The target was a TonB-dependent receptor plug domain-containing protein from a Gemmatimonadales bacterium, possibly just one domain of it, and the binder was a nanobody.

Target sequence: MRVRAQLAMLAGLLVLSACAASSQAGGPARDRNRITAAEMEAVNARTAMDAVRRLRSSWLRGVGGARPVVYVDNIRMGGLEVLERMAVEDISELRFMSGPDATTRYGTGHMGGAILVSTKR

Starting nanobody: QVQLVESVGGLVQPGDSLRLSCAASGPTSSILAMAWFRQVPGKEREFVSHINAIGSTNYADSVEGRFTISRDSAKRTVYLQMNTLAPEDTAAYYCAASPYFPSRNPGPDRYGSWGQGTLVTVSS

The two are predicted to dock like this:
């Protein structure tokens, strides 16, 4: 019996190391565009605005007089004043989206970017 | 500044349904939540239900499955559909509005605007 060795060319290339590529975009310790619930608790923030001021104050700077637009669970809520009225115990995370990225996702009127609030539950 | 007007309540029999409404006027863009509370004379106001500005709802355990809170698309009127009413549901029902996003344990202190209340009586 002669079986040809052409079936033995399965290089055992285990791409198990590819998991490392998924950690670079959203890692909690390295993501300047994210505030976690743990980070907000660590600084004793009371409101979403309080958390942003203490942890990521650059999000509030705006561009050319335009300030970020606030979204709560993908629903547009308006300007930054909403963040003063949201308690951190109701929030799982905050994210920032740059003006160009927010414009791509939400359209015009986002030159100052967007702040995305994810609620718990 | 925000004004709230509840619909007329009523006298009903056990097992009946009743729908309450609450219309908001004034600077309503500041409202992040609307709620129903109820009060039996001699007791503290009890939370019934709330609906927040993104449409999420919460209910007291005593009414969950029987009561439903909803709002119109303009977010200026909130409704309470009360089904399977029982004598223990007899109370003055109050509409409330808050400029704050509600916590999971909302107390009456978080609500800055209140209606005058409407009486619901379920005969025994």
């Amino acid at each position: 019996m002669r079986v040809r060795a052409q079936l033995a060319m399965l290089a055992g290339l285990l791409v198990l190391s590819a998991c490392a590529a998924s950690s670079q975009a959203g890692g909690p310790a390295r993501d300047r565009n994210r505030i976690t619930a743990a980070e907000m608790e660590a600084v004793n923030a009371r409101t979403a605005m309080d958390a942003v001021r203490r942890l990521r104050s650059s999000w509030l700077r705006g561009v050319g007089g335009a300030r970020p637009v606030v979204y709560v669970d993908n629903i547009r809520m308006g300007g930054l004043e909403v963040l003063e009225r949201m308690a951190v115990e109701d929030i799982s995370e905050l994210r920032f989206m740059s003006g160009p990225d927010a414009t791509t996702r939400y359209g015009t009127g986002h030159m100052g970017g967007a702040i995305l609030v994810s609620t718990k539950r | 500044q925000v004004q709230l007007v509840e619909s007329v309540g009523g006298l009903v029999q056990p097992g009946d349904s009743l729908r309450l409404s609450c219309a908001a006027s004034g600077p309503t863009s500041s409202i992040l939540a609307m709620a129903w509370f109820r009060q039996v004379p001699g007791k503290e106001r009890e939370f019934v239900s709330h609906i927040n500005a993104i449409g999420s709802t919460n209910y007291a355990d005593s009414v969950e499955g029987r009561f439903t809170i909803s709002r119109d698309s303009a977010k200026r009127t909130v409704y309470l559909q009360m089904n399977t009413l029982a004598p223990e549901d007899t109370a003055a029902y109050y509409c409330a509005a808050s400029p704050y996003f509600p916590s999971r344990n909302p107390g009456p202190d978080r609500y800055g605007s209140w209606g005058q209340g409407t009486l619901v009586t379920v005969s025994s």

The site on the target included strand residues V72, I75, M77 and T119, and a stretch of helix and loop from V82 to D90. Numbering ran sequentially along each chain, without an antibody scheme. Every structure and outcome here came from prediction, and nothing was measured in a lab. Each round mutated the best design so far, called the parent.

Round one tried I54->G in the nanobody's CDR2, where the isoleucine lay against the target's V72, D73 and I75. The result was a poorer predicted binder, with no reliable placement on the target. Glycine has no side chain, so it probably left this largely hydrophobic patch uncovered.

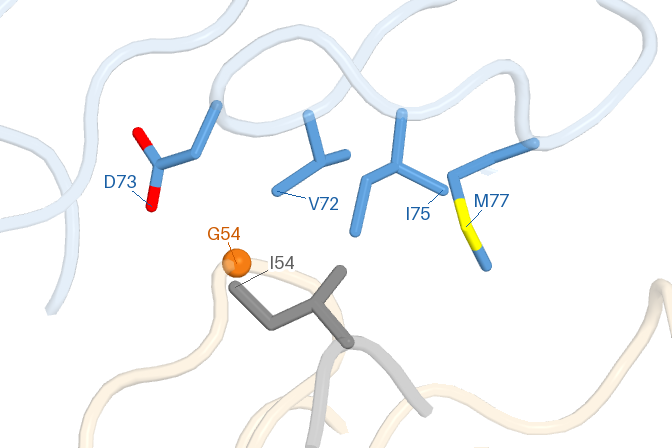
I54->G beside V72, D73, I75 and M77, with the old side chain in gray, the new residue in orange and the target's residues in blue. Throughout, dashed lines are the polar contacts of just the one model drawn; the discussion ignores those that don't recur across predictions.

Round two combined I54->G with P102->F and S103->I in CDR3, where both old residues grazed the target's D90. This too was a poorer predicted binder. Its position was uncertain, and the added hydrophobic side chains did not make up for losing I54.

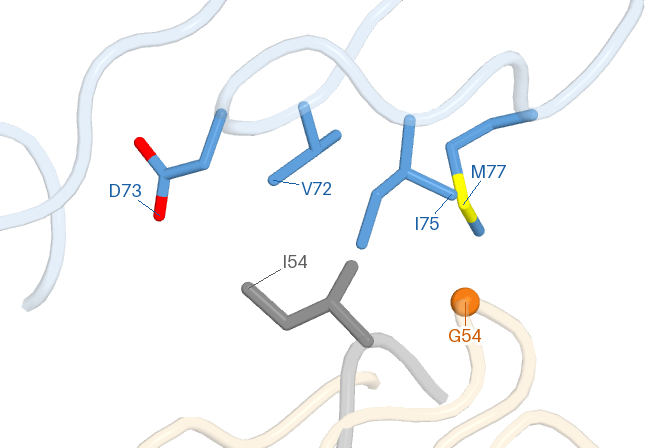
I54->G with the target's V72, D73, I75 and M77.

Round three made S30->T in CDR1, with F101->P and R110->P in CDR3. S30 had a backbone hydrogen bond to the target's R85, and R110 had no stable partner. F101 rested on V72, M86 and T119 and bonded backbone to backbone with R85. A poorer predicted binder emerged, without a dependable pose. Proline lacks a backbone NH and might have disrupted that pairing, though any of the mutations could have contributed.

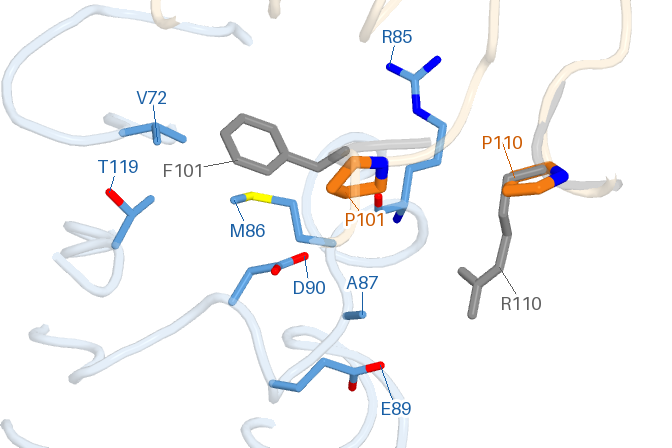
F101->P and R110->P, overlaid on the parent's pose, near V72, R85, M86, E89 and D90.

In round four, CDR3 received Y100->F, S103->D and R110->Y. Y100 leaned on the target's R85, S103 brushed D90, and R110 had no lasting contact. The variant was a poorer predicted binder and could not be placed with confidence. An aspartate near D90 may have been repelled.

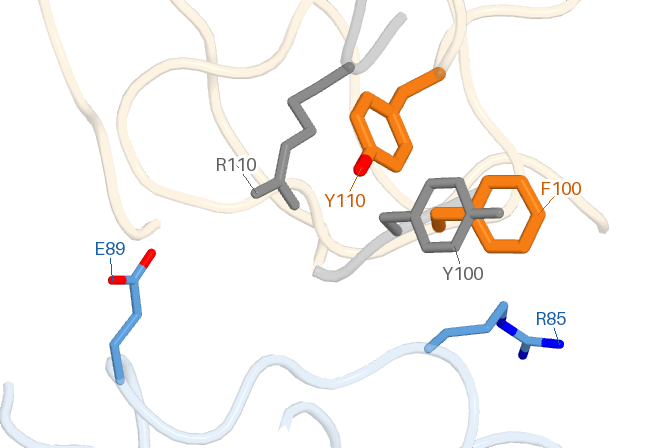
Y100->F and R110->Y with the target's R85 and E89.

Round five paired Y100->F with F101->L, altering the residue against R85 and the ring against V72, M86 and T119. The pair gave a poorer predicted binder. No clear pose formed, so contacts could not explain why.

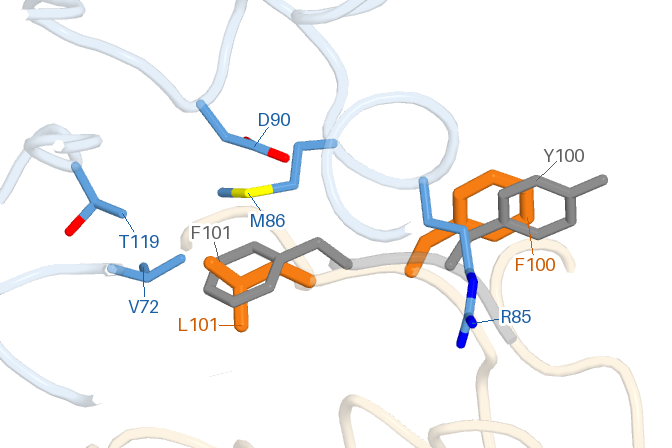
Y100->F and F101->L near V72, R85, M86, D90 and T119.

Round six made Y100->F beside the target's R85, with P102->I and S103->T at the positions skimming D90. This was a better predicted binder and became the parent. F100 still lay on R85 and I102 only grazed D90, but T103 hydrogen-bonded to D90 and pressed on T119. Threonine offers both a hydroxyl and a methyl, which plausibly suited those neighbours, although its effect was not isolated.

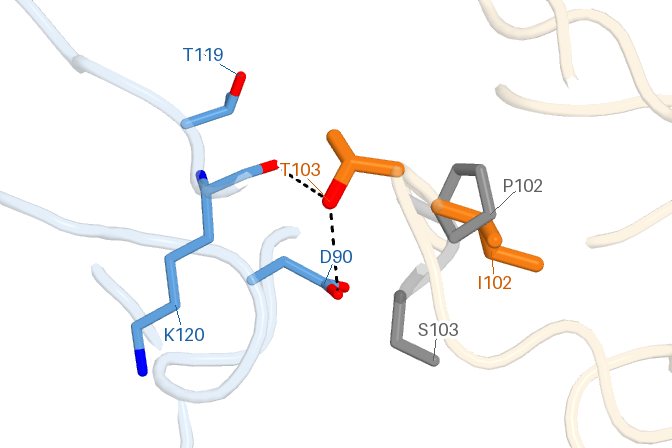
P102->I and S103->T near D90, T119 and K120, with the old binder overlaid on the new pose.

Round seven brought A53->F in CDR2, where alanine lightly touched the target's M77, and F101->E, replacing the ring on V72, M86 and T119. It produced a far poorer predicted binder with no trustworthy pose. A charge in a hydrophobic pocket, or crowding near M77, could have been responsible.

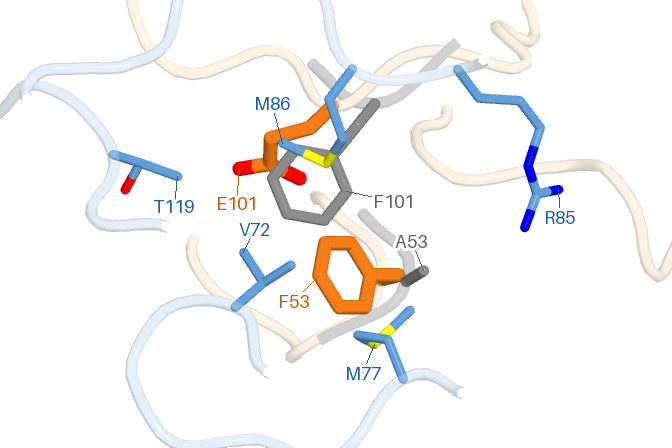
A53->F and F101->E among V72, M77, R85, M86 and T119.

Round eight changed two nanobody residues resting on the target's R85, with L32->F in CDR1 and F100->K. The outcome was a poorer predicted binder. F32 kept its contact, but K100 hardly reached R85, and F101 lost T119. Lysine likely made a worse neighbour for a positive arginine than a flat ring did.

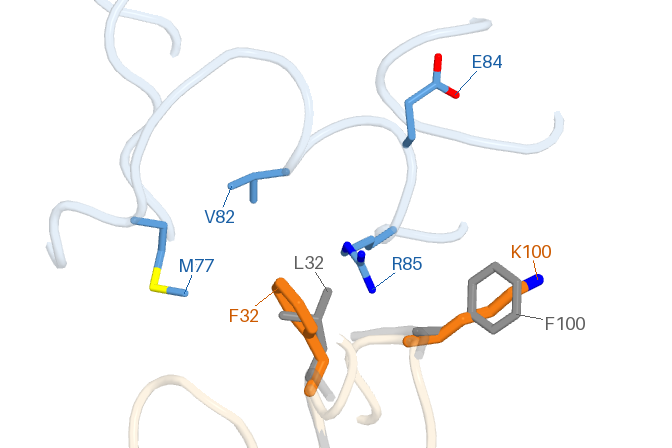
L32->F and F100->K beside M77, V82, E84 and R85.

Round nine tried I54->V, F101->Y and I102->M. I54 covered the target's V72, D73 and I75, F101 sat on V72, M86 and T119, and I102 brushed D90. Modest as these changes looked, they made a far poorer predicted binder. Without a settled pose, the cause remained unclear.

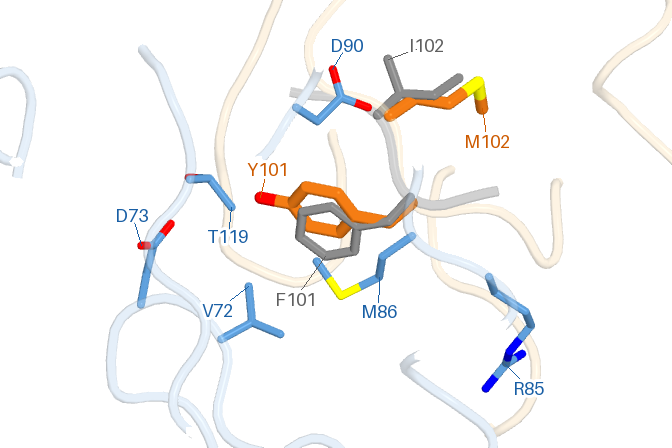
F101->Y and I102->M near V72, D73, R85, M86, D90 and T119.

Round ten put S29->Y and I31->W at CDR1 positions with no consistent target contact, alongside I54->V on the V72, D73 and I75 patch. The design came out a poorer predicted binder. Neither ring found a steady partner, V54 kept V72 and I75 but lost D73, and S30 lost its bond to R85. Valine may have been too short, or the rings may have shifted CDR1.

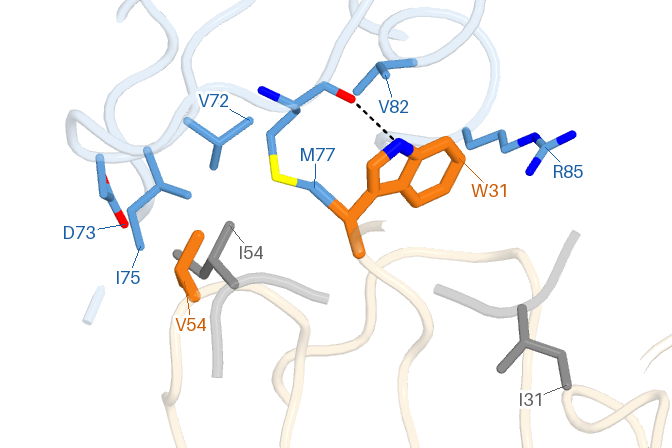
I31->W and I54->V with V72, D73, I75, M77, V82 and R85.

In round eleven, L32->D and F100->Q replaced hydrophobic residues lying against the target's R85. A far poorer predicted binder resulted, its placement unresolved. Although aspartate could in principle pair with arginine, this suggested that R85 was better served by nonpolar packing.

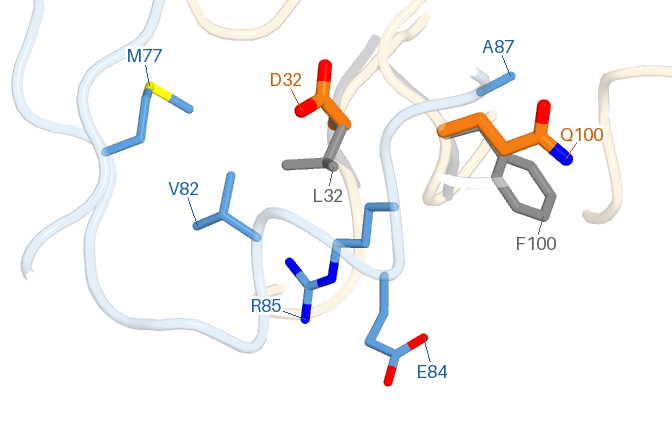
L32->D and F100->Q near M77, V82, E84, R85 and A87.

Round twelve joined P99->W, at a CDR3 position just touching the target's R85, with F101->Y at the V72, M86 and T119 pocket. This was a far poorer predicted binder. W99 lay on E84 and R85, Y101 kept the backbone bond while resting on M77 and M86, and R110 reached E89. However, I54 lost V72 and D73, and T103 lost its bond to D90. The larger side chains seemed to have displaced the nanobody from its existing footholds.

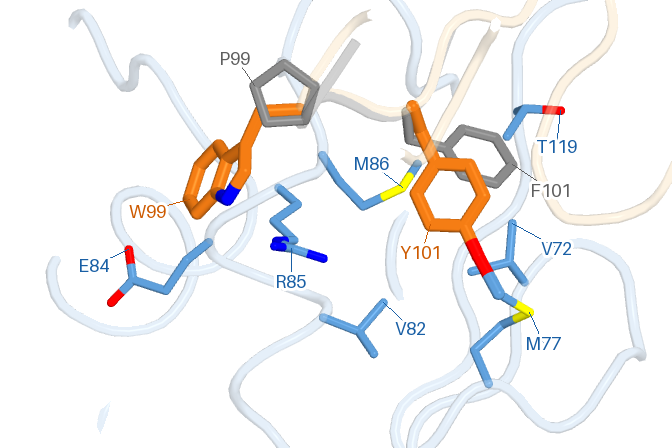
P99->W and F101->Y among V72, M77, E84, R85, M86 and T119.

Round thirteen made F101->L alone, again replacing the ring on the target's V72, M86 and T119. It yielded a far better predicted binder, the new parent. L101 gave up that packing but kept the backbone bond to R85, while F100 gained M86 and T103 added backbone-mediated bonds to D90. The smaller side chain perhaps let the loop settle closer. F100 and L101 had fared worse in round five, so the benefit apparently depended on I102, T103 or both.

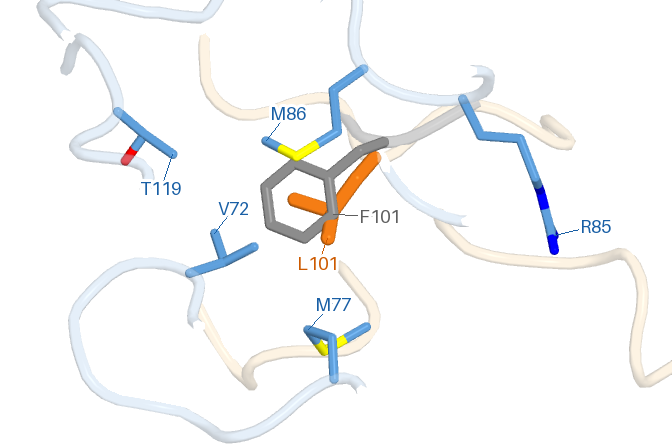
F101->L with the target's V72, M77, R85, M86 and T119.

Round fourteen tested P99->D, where the proline's backbone now hydrogen-bonded to the target's R85. The variant was about as good a predicted binder as the parent, which was retained. D99 only skimmed R85, while F100 picked up T47, so loss and gain may have cancelled.

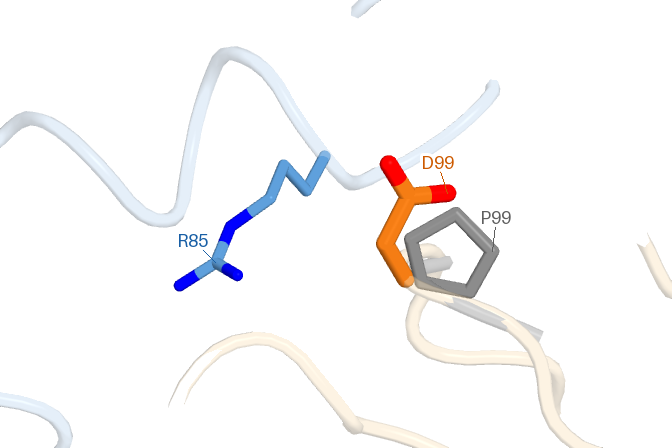
P99->D beside the target's R85.

Round fifteen made Y111->F and G112->S in CDR3, where neither residue had a steady target contact. They gave a better predicted binder and were kept. The new residues had no stable partners either, so contacts did not explain the gain, though a change in loop shape was possible.

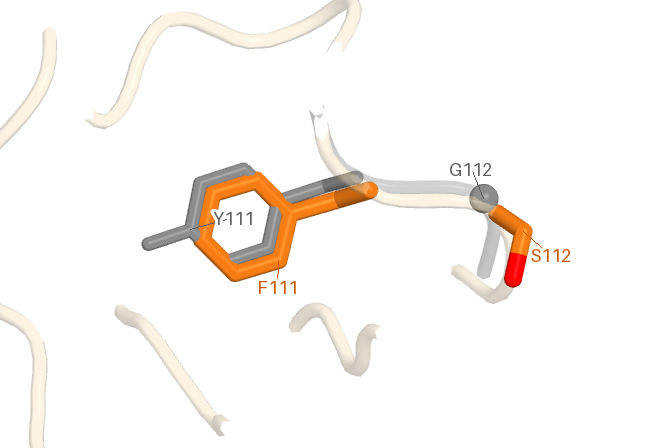
Y111->F and G112->S, with no target residue close enough to be drawn.

That design was the best overall, a far better predicted binder than the start, with a confidently modelled interface. It carried Y100->F, F101->L, P102->I, S103->T, Y111->F and G112->S.

Final nanobody: QVQLVESVGGLVQPGDSLRLSCAASGPTSSILAMAWFRQVPGKEREFVSHINAIGSTNYADSVEGRFTISRDSAKRTVYLQMNTLAPEDTAAYYCAASPFLITRNPGPDRFSSWGQGTLVTVSS

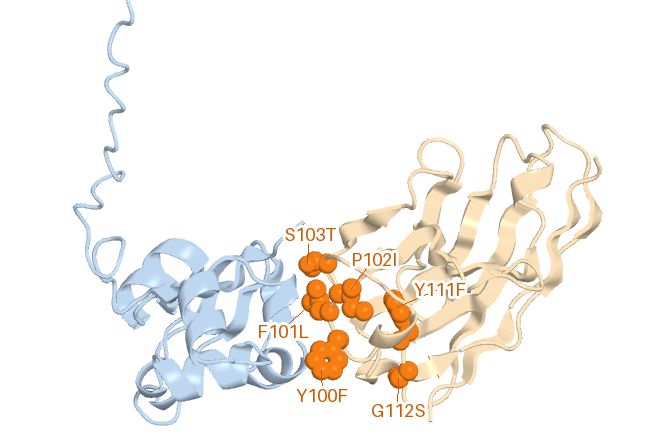
The final complex, with the target in pale blue, the binder in pale orange and the side chains that differ from the start as orange spheres.

The predictions favored a binder built around the target's R85, with L32 and F100 packing against it and the backbones of S30 and L101 bonding to it. They favored a full-length isoleucine at binder position 54 over V72, D73 and I75, and leucine at 101 beside M86, provided I102 and T103 accompanied it. At the target's acidic end, the final model had T103 bonding to D90 and the K120 backbone while resting on T119, and R110 forming salt bridges with E89 and D90. The binder's R104 also bonded to D90 through its backbone and lay against K120 despite their like charges.

The clearest thing to avoid was glycine at 54. Judging from combined mutations only, the predictions also disfavored polar replacements at 32 and 100, tryptophan at 99, and proline, glutamate or tyrosine at 101.